# Substitutions in a nanobody directed at a Rhodococcus Fic/DOC protein

The target was a Fic/DOC family protein from Rhodococcus.

Target sequence: MDGHFDVAHLQAIHRHLLGDLYEWAGEIRTIDTAPGDLGILHDPPAAIPAELDRVFADINSGVYVNHHSHEAFVQDLAGHWGDLTRVHPFVDGNSRTQRVFFDQLARDVGWAIEWRELSVDAVQAACNFAYVDGGTLLADLLRPRSNPSLKFPRTPSLPHPVAGP

Starting nanobody, numbered sequentially along the chain: EVQLVESGGGVVQPGGSLRLSCAASGFGFYFFYMSWVRQAPGKGPEWVSSIGRSGVYTLYADSVKGRFTISRDNSKNTLYLQMNSLRPEDTALYYCARDLRIGGTWFNDVSSQGTLVTVSS

Backbone model:
């Protein structure tokens, strides 16, 4: 799986996780869905491609590379996680797919999320609050439960022009 | 307490420039998309520009593209609108707003009171 942290990457995770259960694994939904019993809808299917383009443009804008502070990482991750929760690109399996995606992103930029210290219900509630708090509660949950990761470099794939050995 | 306070309005001749500022307090400014909205005398609100969390994503109404620039400084909790090549039709009350998106709809859940921009000779 190629880890460019784009829409295709998210779809590939969904396909990997749910491909044995559903023939539609990896496919962007074409029907309306809603978060629980709140009486509101996720983004309409017609808006999903444009909203995903917007969210992933921000994810790949350099925010995770240009500022290495713990607080900046937590704020960026929480905001982007809240955005994907609102978009809700798949019929089902969004939460598990997002947890895998953001775990991979965190590790790629040098942070480890302590998943065993995060209850699934607390994360889900924080994601629901992101509709109105922008991601603030989710950031508060992540801040004490994310730490610098040990350096386990991925297999080097290509030399970086400015970062050569 | 959530607050947005704008400044920088005034009277300017056609072709002139103004810079509006909007100071935010009482909320996590970084987490929110922000917008500038204007309302000309006797008309309804008109969206002008929006900006994403990091300041990289920006969007403009066709009527202001190329003349106006939205920006933000998250270290100062401040939103800006640089207005160049001003025209009489830009005359309006300008206010900043915090944006939410629910069910595919963007709306302003908190707005400033507004600062008057008058473009006249």
């Amino acid at each position: 799986m190629d880890g460019h942290f784009d829409v295709a990457h998210l779809q590939a995770i969904h396909r990997h996780l749910l491909g044995d259960l559903y023939e539609w694994a990896g496919e962007i939904r074409t029907i309306d869905t809603a978060p629980g019993d709140l009486g509101i809808l996720h983004d309409p299917p017609a808006a999903i491609p444009a909203e995903l383009d917007r969210v992933f443009a921000d994810i790949n804008s350099g925010v995770y590379v240009n500022h290495h502070s713990h607080e900046a990482f937590v704020q960026d991750l929480a905001g982007h996680w809240g955005d994907l929760t609102r978009v809700h690109p798949f019929v089902d399996g969004n939460s598990r797919t997002q947890r895998v995606f953001f775990d991979q992103l965190a590790r790629d930029v040098g942070w480890a999320i302590e998943w065993r210290e995060l209850s699934v219900d607390a994360v889900q509630a924080a994601c629901n609050f992101a509709y109105v708090d922008g991601g603030t509660l989710l950031a508060d949950l992540l801040r004490p439960r994310s730490n610098p990761s040990l350096k386990f470099p991925r297999t080097p794939s290509l030399p970086h022009p400015v970062a050569g050995p | 307490e959530v607050q947005l306070v704008e400044s920088g309005g005034g009277v300017v001749q056609p072709g002139g420039s103004l810079r509006l500022s909007c100071a935010a307090s009482g909320f996590g400014f970084y987490f929110f998309y922000m917008s500038w909205v204007r309302q000309a005398p006797g008309k309804g609100p008109e969206w002008v520009s929006s900006i994403g969390r990091s300041g990289v994503y920006t969007l403009y109404a066709d009527s202001v593209k190329g003349r106006f620039t939205i920006s933000r400084d998250n270290s100062k909790n401040t939103l800006y609108l640089q207005m160049n090549s001003l025209r009489p039709e830009d005359t309006a009350l300008y206010y900043c707003a915090r944006d939410l998106r629910i069910g595919g709809t963007w709306f302003n859940d908190v707005s400033s009171q507004g600062t008057l921009v008058t473009v006249s000779s």

Nothing was measured in the laboratory: all structures and effects on binding were computed predictions.

## 1. Gly103Ser

The first substitution, Gly103Ser in the nanobody's third complementarity-determining region (CDR3), ranked better than the starting design. Glycine had only grazed target residues Leu41, His42 and Pro44, whereas serine formed a hydrogen bond to the Leu41 backbone. A small hydroxyl side chain probably suited this loop well enough to offset the loss of a hydrogen bond from the binder's Gly104 backbone to target Asp43. The variant became the reference, the design on which further substitutions were made and against which they were judged.

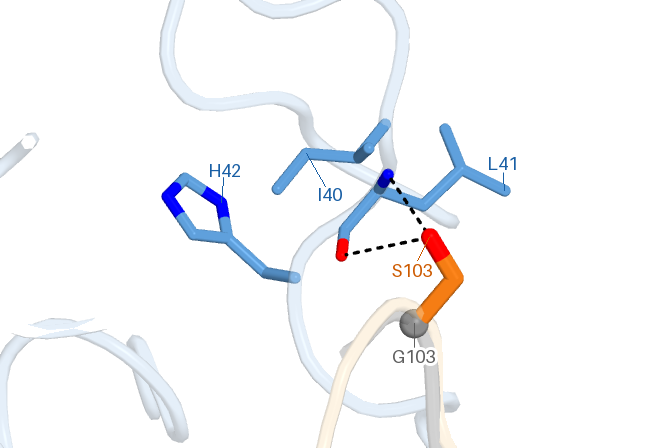
Gly103Ser beside target Ile40, Leu41 and His42, with the old residue in gray, the new side chain in orange and target residues in blue. These views use one predicted model apiece and draw its polar contacts as dashes; only those that persist from model to model count as bonds in the text.

## 2. Tyr30Lys

Tyr30Lys, in CDR1, scored far below the reference and was discarded. Tyrosine had rested against Gln75 and Asp76 on a target helix and hydrogen-bonded to Asp76. Lysine kept the Gln75 contact and formed a salt bridge with Asp76, while binder Ser54 gained a hydrogen bond to target Ser61. These apparently favorable contacts did not explain the decline.

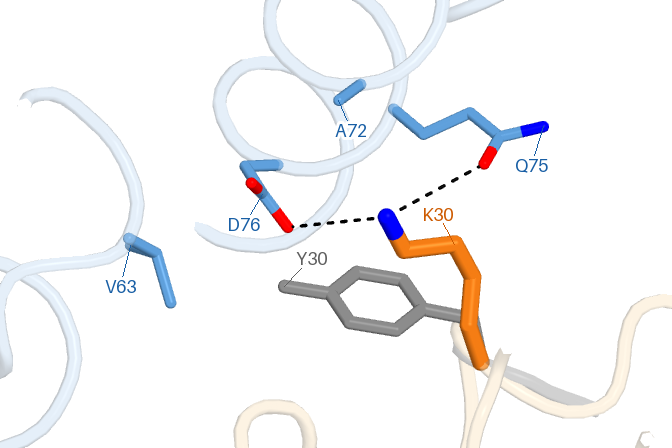
Tyr30Lys with target Val63, Ala72, Gln75 and Asp76.

## 3. Tyr33Ala/Ser54Ile/Arg101Lys

With Tyr33Ala/Ser54Ile/Arg101Lys, one substitution in each CDR, predicted binding was far weaker, and the set was dropped. In the reference, Tyr33 lay against target Arg54, Ser54 hydrogen-bonded to target Asp58, and Arg101 formed salt bridges with target Asp43 and Glu51. The variant could not be placed reliably on the target. Losing the aromatic ring, the hydroxyl or arginine's broad charged group might each have mattered, but their effects could not be separated.

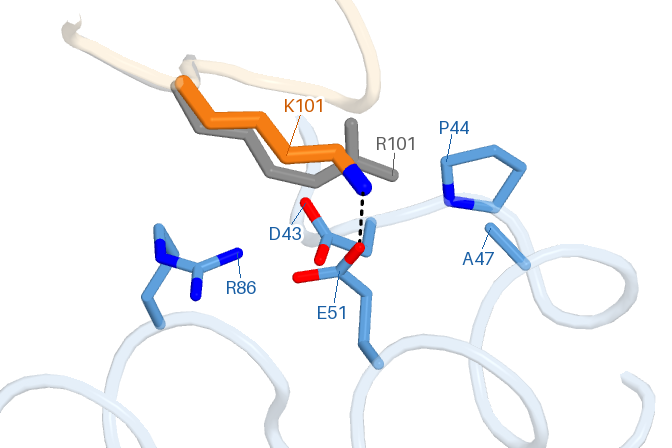
Arg101Lys with target Asp43, Glu51 and Arg86.

## 4. Leu100Ile

The CDR3 substitution Leu100Ile ranked about level with the reference, so leucine stayed. Both isomers packed against target Val132, suggesting that this hydrophobic contact tolerated either branching pattern. The hydrogen bond from the binder's Gly104 backbone to target Asp43 returned without evident benefit.

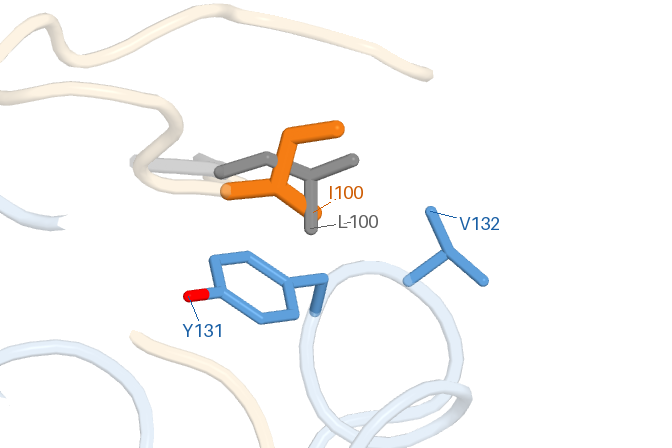
Leu100Ile beside target Tyr131 and Val132.

## 5. Phe31Tyr

Phe31Tyr, in CDR1, ranked far worse and was not kept. Both rings contacted target Gln75, Gly134, Gly135, Thr136 and Ala139, and binder Tyr57 gained a contact with target Ala57, so lost packing did not account for the result. One possibility was that the added hydroxyl gave up its interactions with water without finding a hydrogen-bonding partner.

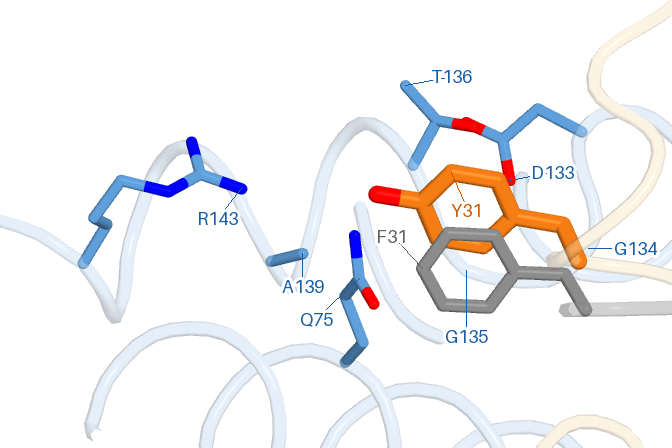
Phe31Tyr with target Gln75, Gly134, Gly135, Thr136 and Ala139.

## 6. Arg53Gln

Arg53Gln, in CDR2, made predicted binding far weaker, and arginine was retained. It had lain against target Gly79, hydrogen-bonded to that residue's backbone and formed a salt bridge with target Asp83. No dependable binding arrangement emerged for the variant. Glutamine is shorter and neutral, so the site probably depended on arginine's reach, its charge or both.

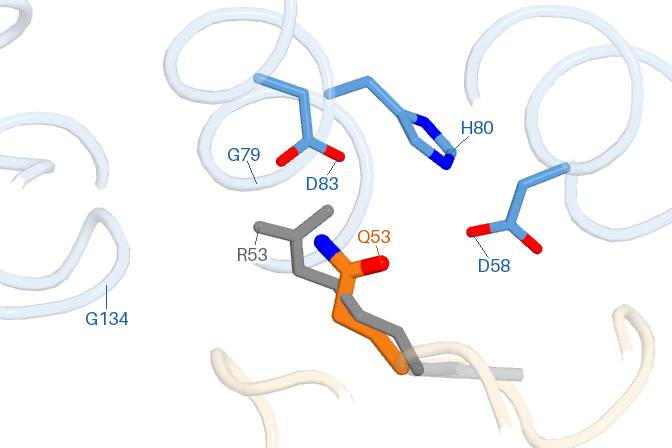
Arg53Gln with target Gly79, His80, Asp83 and Gly134.

## 7. Ser103Ile

Ser103Ile scored below the reference, leaving serine in place in CDR3. Isoleucine, which has no hydroxyl, lost the hydrogen bond to the target's Leu41 backbone and lay against target Arg54 instead. Binder Phe32 and Leu100 both lost contact with target Val132, although the Leu100 backbone gained a hydrogen bond to target Arg86 and binder Tyr57 reached target Ala57. Such scattered changes suggested that exchanging a small polar anchor for hydrophobic bulk had shifted how the nanobody sat.

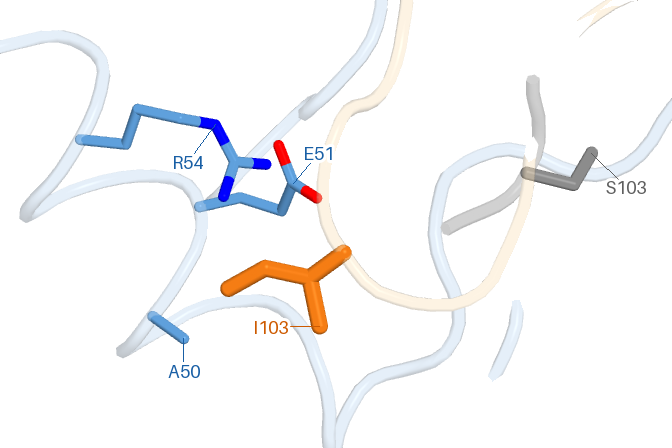
Ser103Ile near target Ala50, Glu51 and Arg54, with the old binder superimposed on the new pose.

## 8. Phe31Val

Predicted binding was far weaker with Phe31Val, which was rejected. The phenyl ring had spanned target Gln75 and the segment around Gly134 and Gly135, where the absence of side chains lets a flat ring approach the backbone. The valine variant yielded no reliable complex. Its short, branched side chain was presumably unable to cover the same surface.

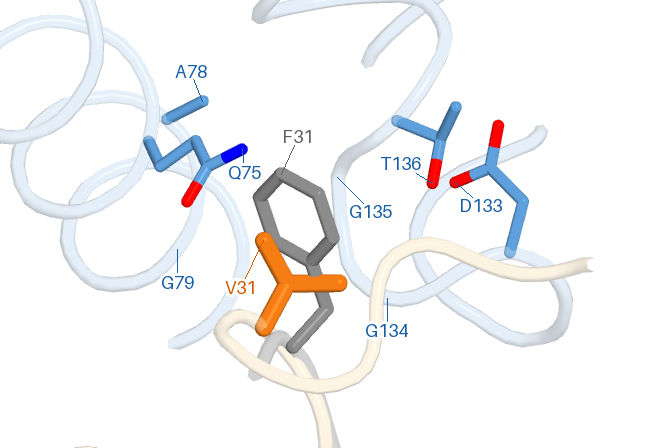
Phe31Val with target Gln75, Gly79, Gly134, Gly135 and Thr136.

## 9. Tyr57Glu

Tyr57Glu, in CDR2, left the ranking essentially unchanged and was not adopted. Glutamate preserved tyrosine's packing against target Arg54 and added a salt bridge to it. However, binder Tyr33 no longer lay against Arg54, nor binder Arg101 against target Asp43. These losses, or the cost of stripping water from the charges, may have cancelled any gain.

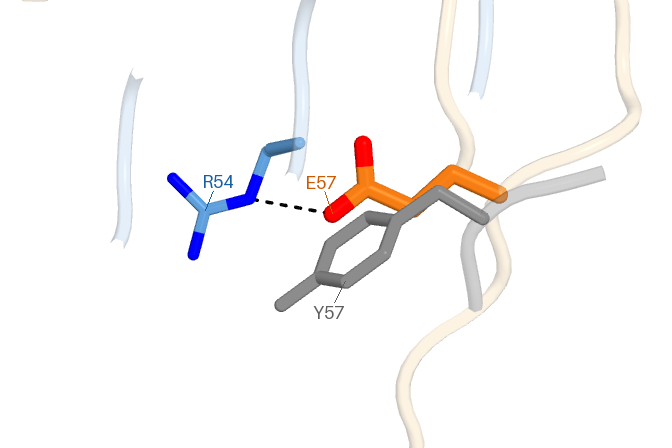
Tyr57Glu beside target Arg54.

## 10. Phe32Leu

The CDR1 variant Phe32Leu ranked far worse and was set aside. Phenylalanine had covered target Val132, Asp133 and Gly134, but leucine made no persistent contact with the target. A new hydrogen bond between binder Tyr33 and target Asp58 did not compensate. Hydrophobicity alone seemed insufficient here without the ring's length and flat face.

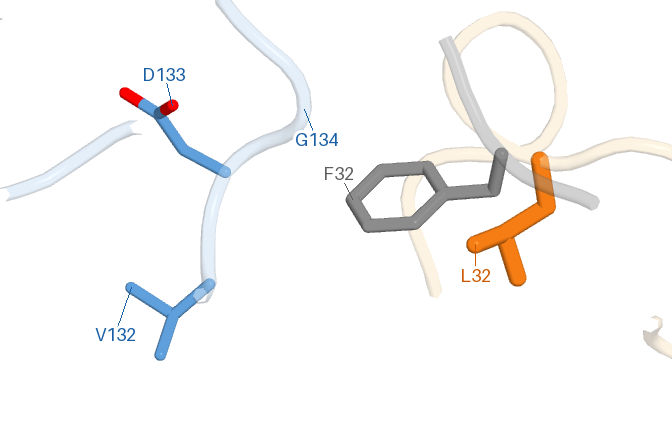
Phe32Leu with target Val132, Asp133 and Gly134.

## 11. Tyr57Met

Tyr57Met scored on a par with the reference, which was retained. Methionine lay against target Arg54 as tyrosine had. Together with the glutamate result, this suggested that the contact did not require an aromatic ring.

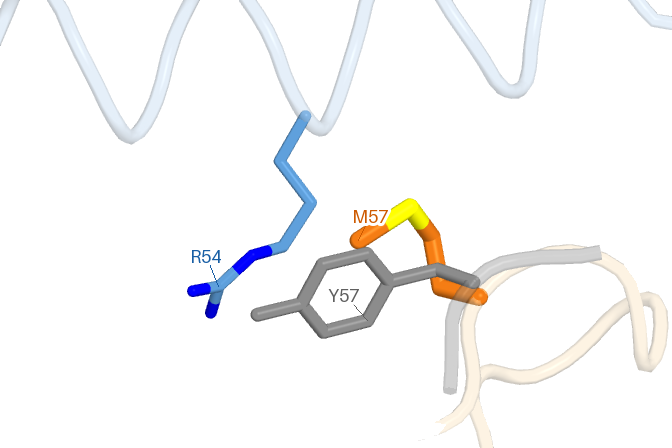
Tyr57Met beside target Arg54.

## 12. Trp106His

Trp106His, in CDR3, scored far below the reference and was not carried forward. Tryptophan had only brushed target Glu51 and Arg54, and histidine had no stable target contact. Elsewhere, binder Leu100 lost its packing against target Val132, and binder Arg101 lost both its packing and its salt bridge with target Asp43, although the Gly104 backbone bond to Asp43 reappeared. The large indole may therefore have supported the CDR3 conformation that presented these neighbors to the target.

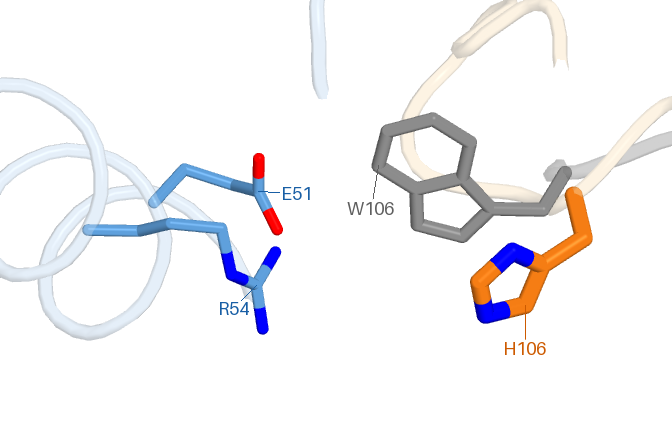
Trp106His with target Glu51 and Arg54.

## 13. Tyr57Asn

Predicted binding was stronger with Tyr57Asn, which joined Gly103Ser in a new reference. Asparagine still packed against target Arg54 and also hydrogen-bonded to its backbone, while the backbone of binder Ser54 gained a hydrogen bond to target Asp58. Since tyrosine, glutamate and methionine had ranked alike, the advantage plausibly came from a short amide that let CDR2 settle against this helix.

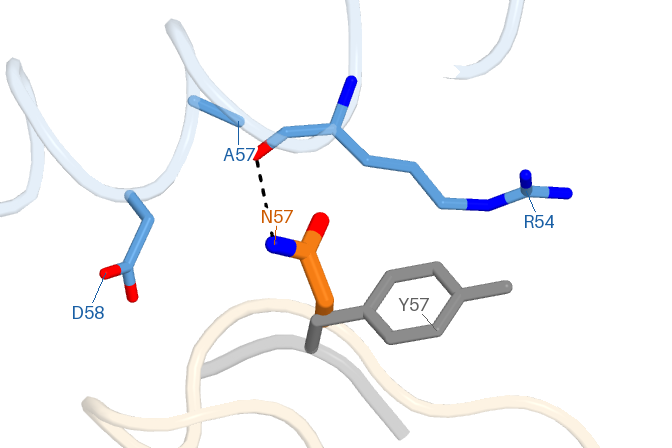
Tyr57Asn with target Arg54, Ala57 and Asp58.

## 14. Gly104Pro/Thr105Tyr/Phe107Tyr

The CDR3 combination Gly104Pro/Thr105Tyr/Phe107Tyr ranked far worse than the new reference and was discarded. Proline packed against target Pro44, which glycine had merely skimmed, and positions 105 and 107 had no lasting target contact before or after. Binder Ser103 gained a hydrogen bond to target Asp43, but Arg101 lost its packing against target Asp43 and Glu51, as did Phe31 against target Gly79. Proline's restricted backbone could have distorted the loop, although no individual substitution could be blamed.

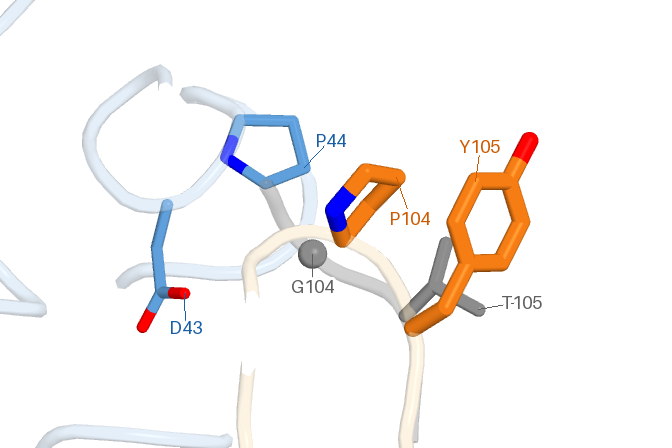
Gly104Pro and Thr105Tyr with target Asp43 and Pro44.

## 15. Tyr30Lys

Tyr30Lys, now made in the reference carrying Asn57, again gave far weaker predicted binding and was dropped. Here tyrosine had both packed against and hydrogen-bonded to target Gln75. Lysine kept the packing but exchanged the hydrogen bond for a salt bridge with target Asp76. Contacts from binder Phe31 to target Gly79 and from binder Leu100 to target Val132 also disappeared, so the charge pair may have come at the expense of the wider fit.

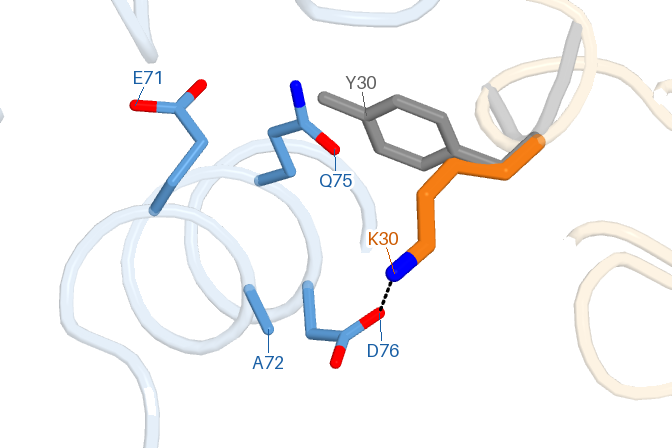
Tyr30Lys with target Glu71, Ala72, Gln75 and Asp76.

## 16. Gly28Thr/Tyr30Lys/Phe107Tyr

Gly28Thr/Tyr30Lys/Phe107Tyr scored above the reference and replaced it. This time Lys30 formed the salt bridge with target Asp76 while preserving both packing and hydrogen bonding to Gln75, and the losses elsewhere seen in round 15 did not recur. Thr28, in CDR1, lightly touched target Gln75, whereas glycine had made no steady contact. Position 107 still did not engage the target.

Because Tyr30Lys alone had ranked far worse on the same reference, the reversal depended on one or both accompanying substitutions. Threonine might have stiffened CDR1 and positioned the lysine, but an indirect effect of Tyr107 could not be excluded.

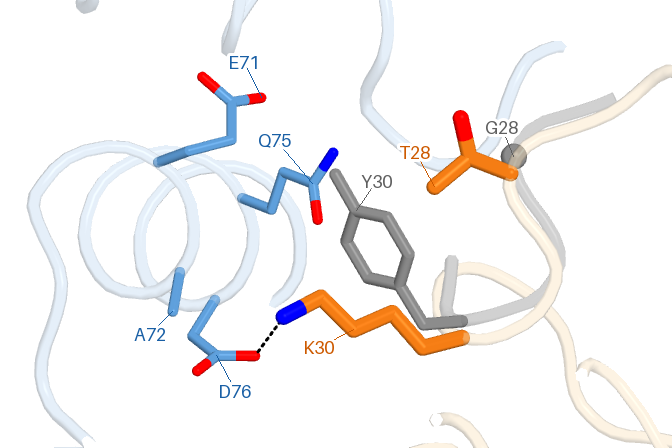
Tyr30Lys and Gly28Thr with target Glu71, Ala72, Gln75 and Asp76.

## 17. Phe31Leu/Arg53Lys/Ser54Ala

Phe31Leu/Arg53Lys/Ser54Ala, spanning CDR1 and CDR2, ranked worse, and the reference stood. Leucine kept the contacts with target Gly134 and Gly135 but lost those with Gln75, Gly79 and Thr136. Lysine preserved the salt bridge with target Asp83 and the hydrogen bond to the Gly79 backbone, but lacked arginine's packing against Gly79 and its bond to the Gly134 backbone. Alanine simply rested against target Asp58, whereas serine had hydrogen-bonded to Asp58 and Ser61. Binder Asn57 gained a hydrogen bond to Asp58, apparently too little to offset these losses, whose separate costs remained unknown.

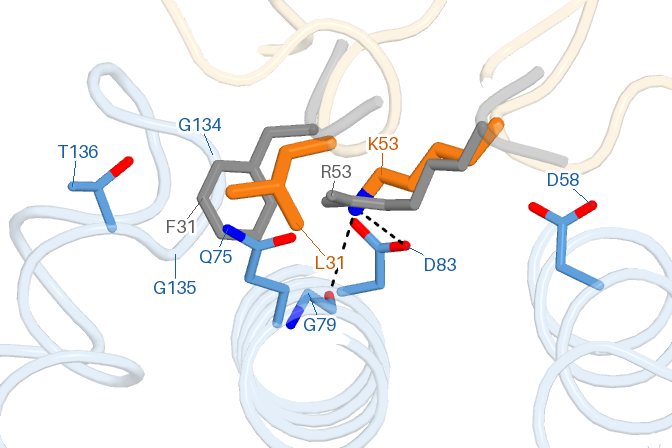
Phe31Leu and Arg53Lys with target Gln75, Gly79, Asp83, Gly134, Gly135 and Thr136.

## The resulting design and the target's preferences

The best design overall came from round 16. It carried Gly28Thr/Tyr30Lys/Tyr57Asn/Gly103Ser/Phe107Tyr, ranked far better than the starting nanobody and had a confidently predicted interface.

Final sequence: EVQLVESGGGVVQPGGSLRLSCAASGFTFKFFYMSWVRQAPGKGPEWVSSIGRSGVNTLYADSVKGRFTISRDNSKNTLYLQMNSLRPEDTALYYCARDLRISGTWYNDVSSQGTLVTVSS

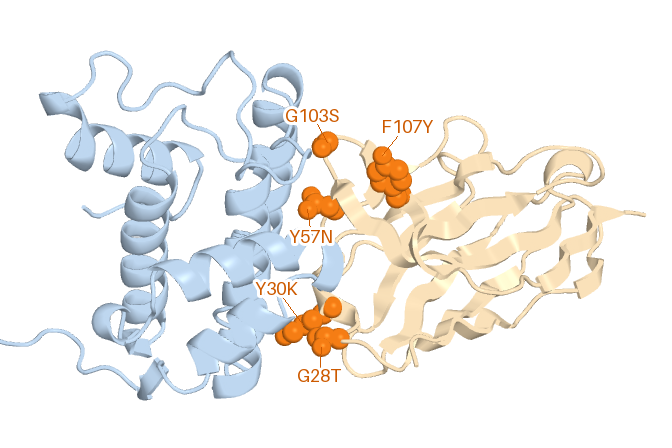
The final complex, with the target in pale blue, the binder in pale orange and side chains that differ from the start as orange spheres.

In CDR1, the predictions favored phenylalanine at positions 31 and 32, covering the target surface from Val132 to Thr136. Smaller aliphatic replacements were disfavored, as was an added hydroxyl at 31. Lys30, facing target Gln75 and Asp76, was favored only in the company of Thr28 and Tyr107.

In CDR2, they favored a long, positive Arg53 reaching target Gly79, Asp83 and Gly134, with the short polar residues Ser54 and Asn57 hydrogen-bonding along the target helix from Arg54 to Ser61. In CDR3, the preferred design had leucine at 100 against target Val132, where isoleucine was also tolerated, Arg101 paired with target Asp43 and Glu51 despite the nearby positive Arg86, and a small Ser103 bonded to the target's Leu41 backbone. Binder Ser54 and Arg101 were only changed in combinations, and the hydrophobic contacts of Val56 with target Ala57 and Ser61 and of Ile102 with target Ile40 were never probed.

The predictions argued against hydrophobic bulk at 103, against shrinking Trp106 to histidine despite its sparse contacts and, less certainly, against proline at 104. A new salt bridge was not enough to improve the ranking, whereas both single substitutions that strengthened predicted binding placed a short polar side chain within hydrogen-bonding reach of the target's backbone.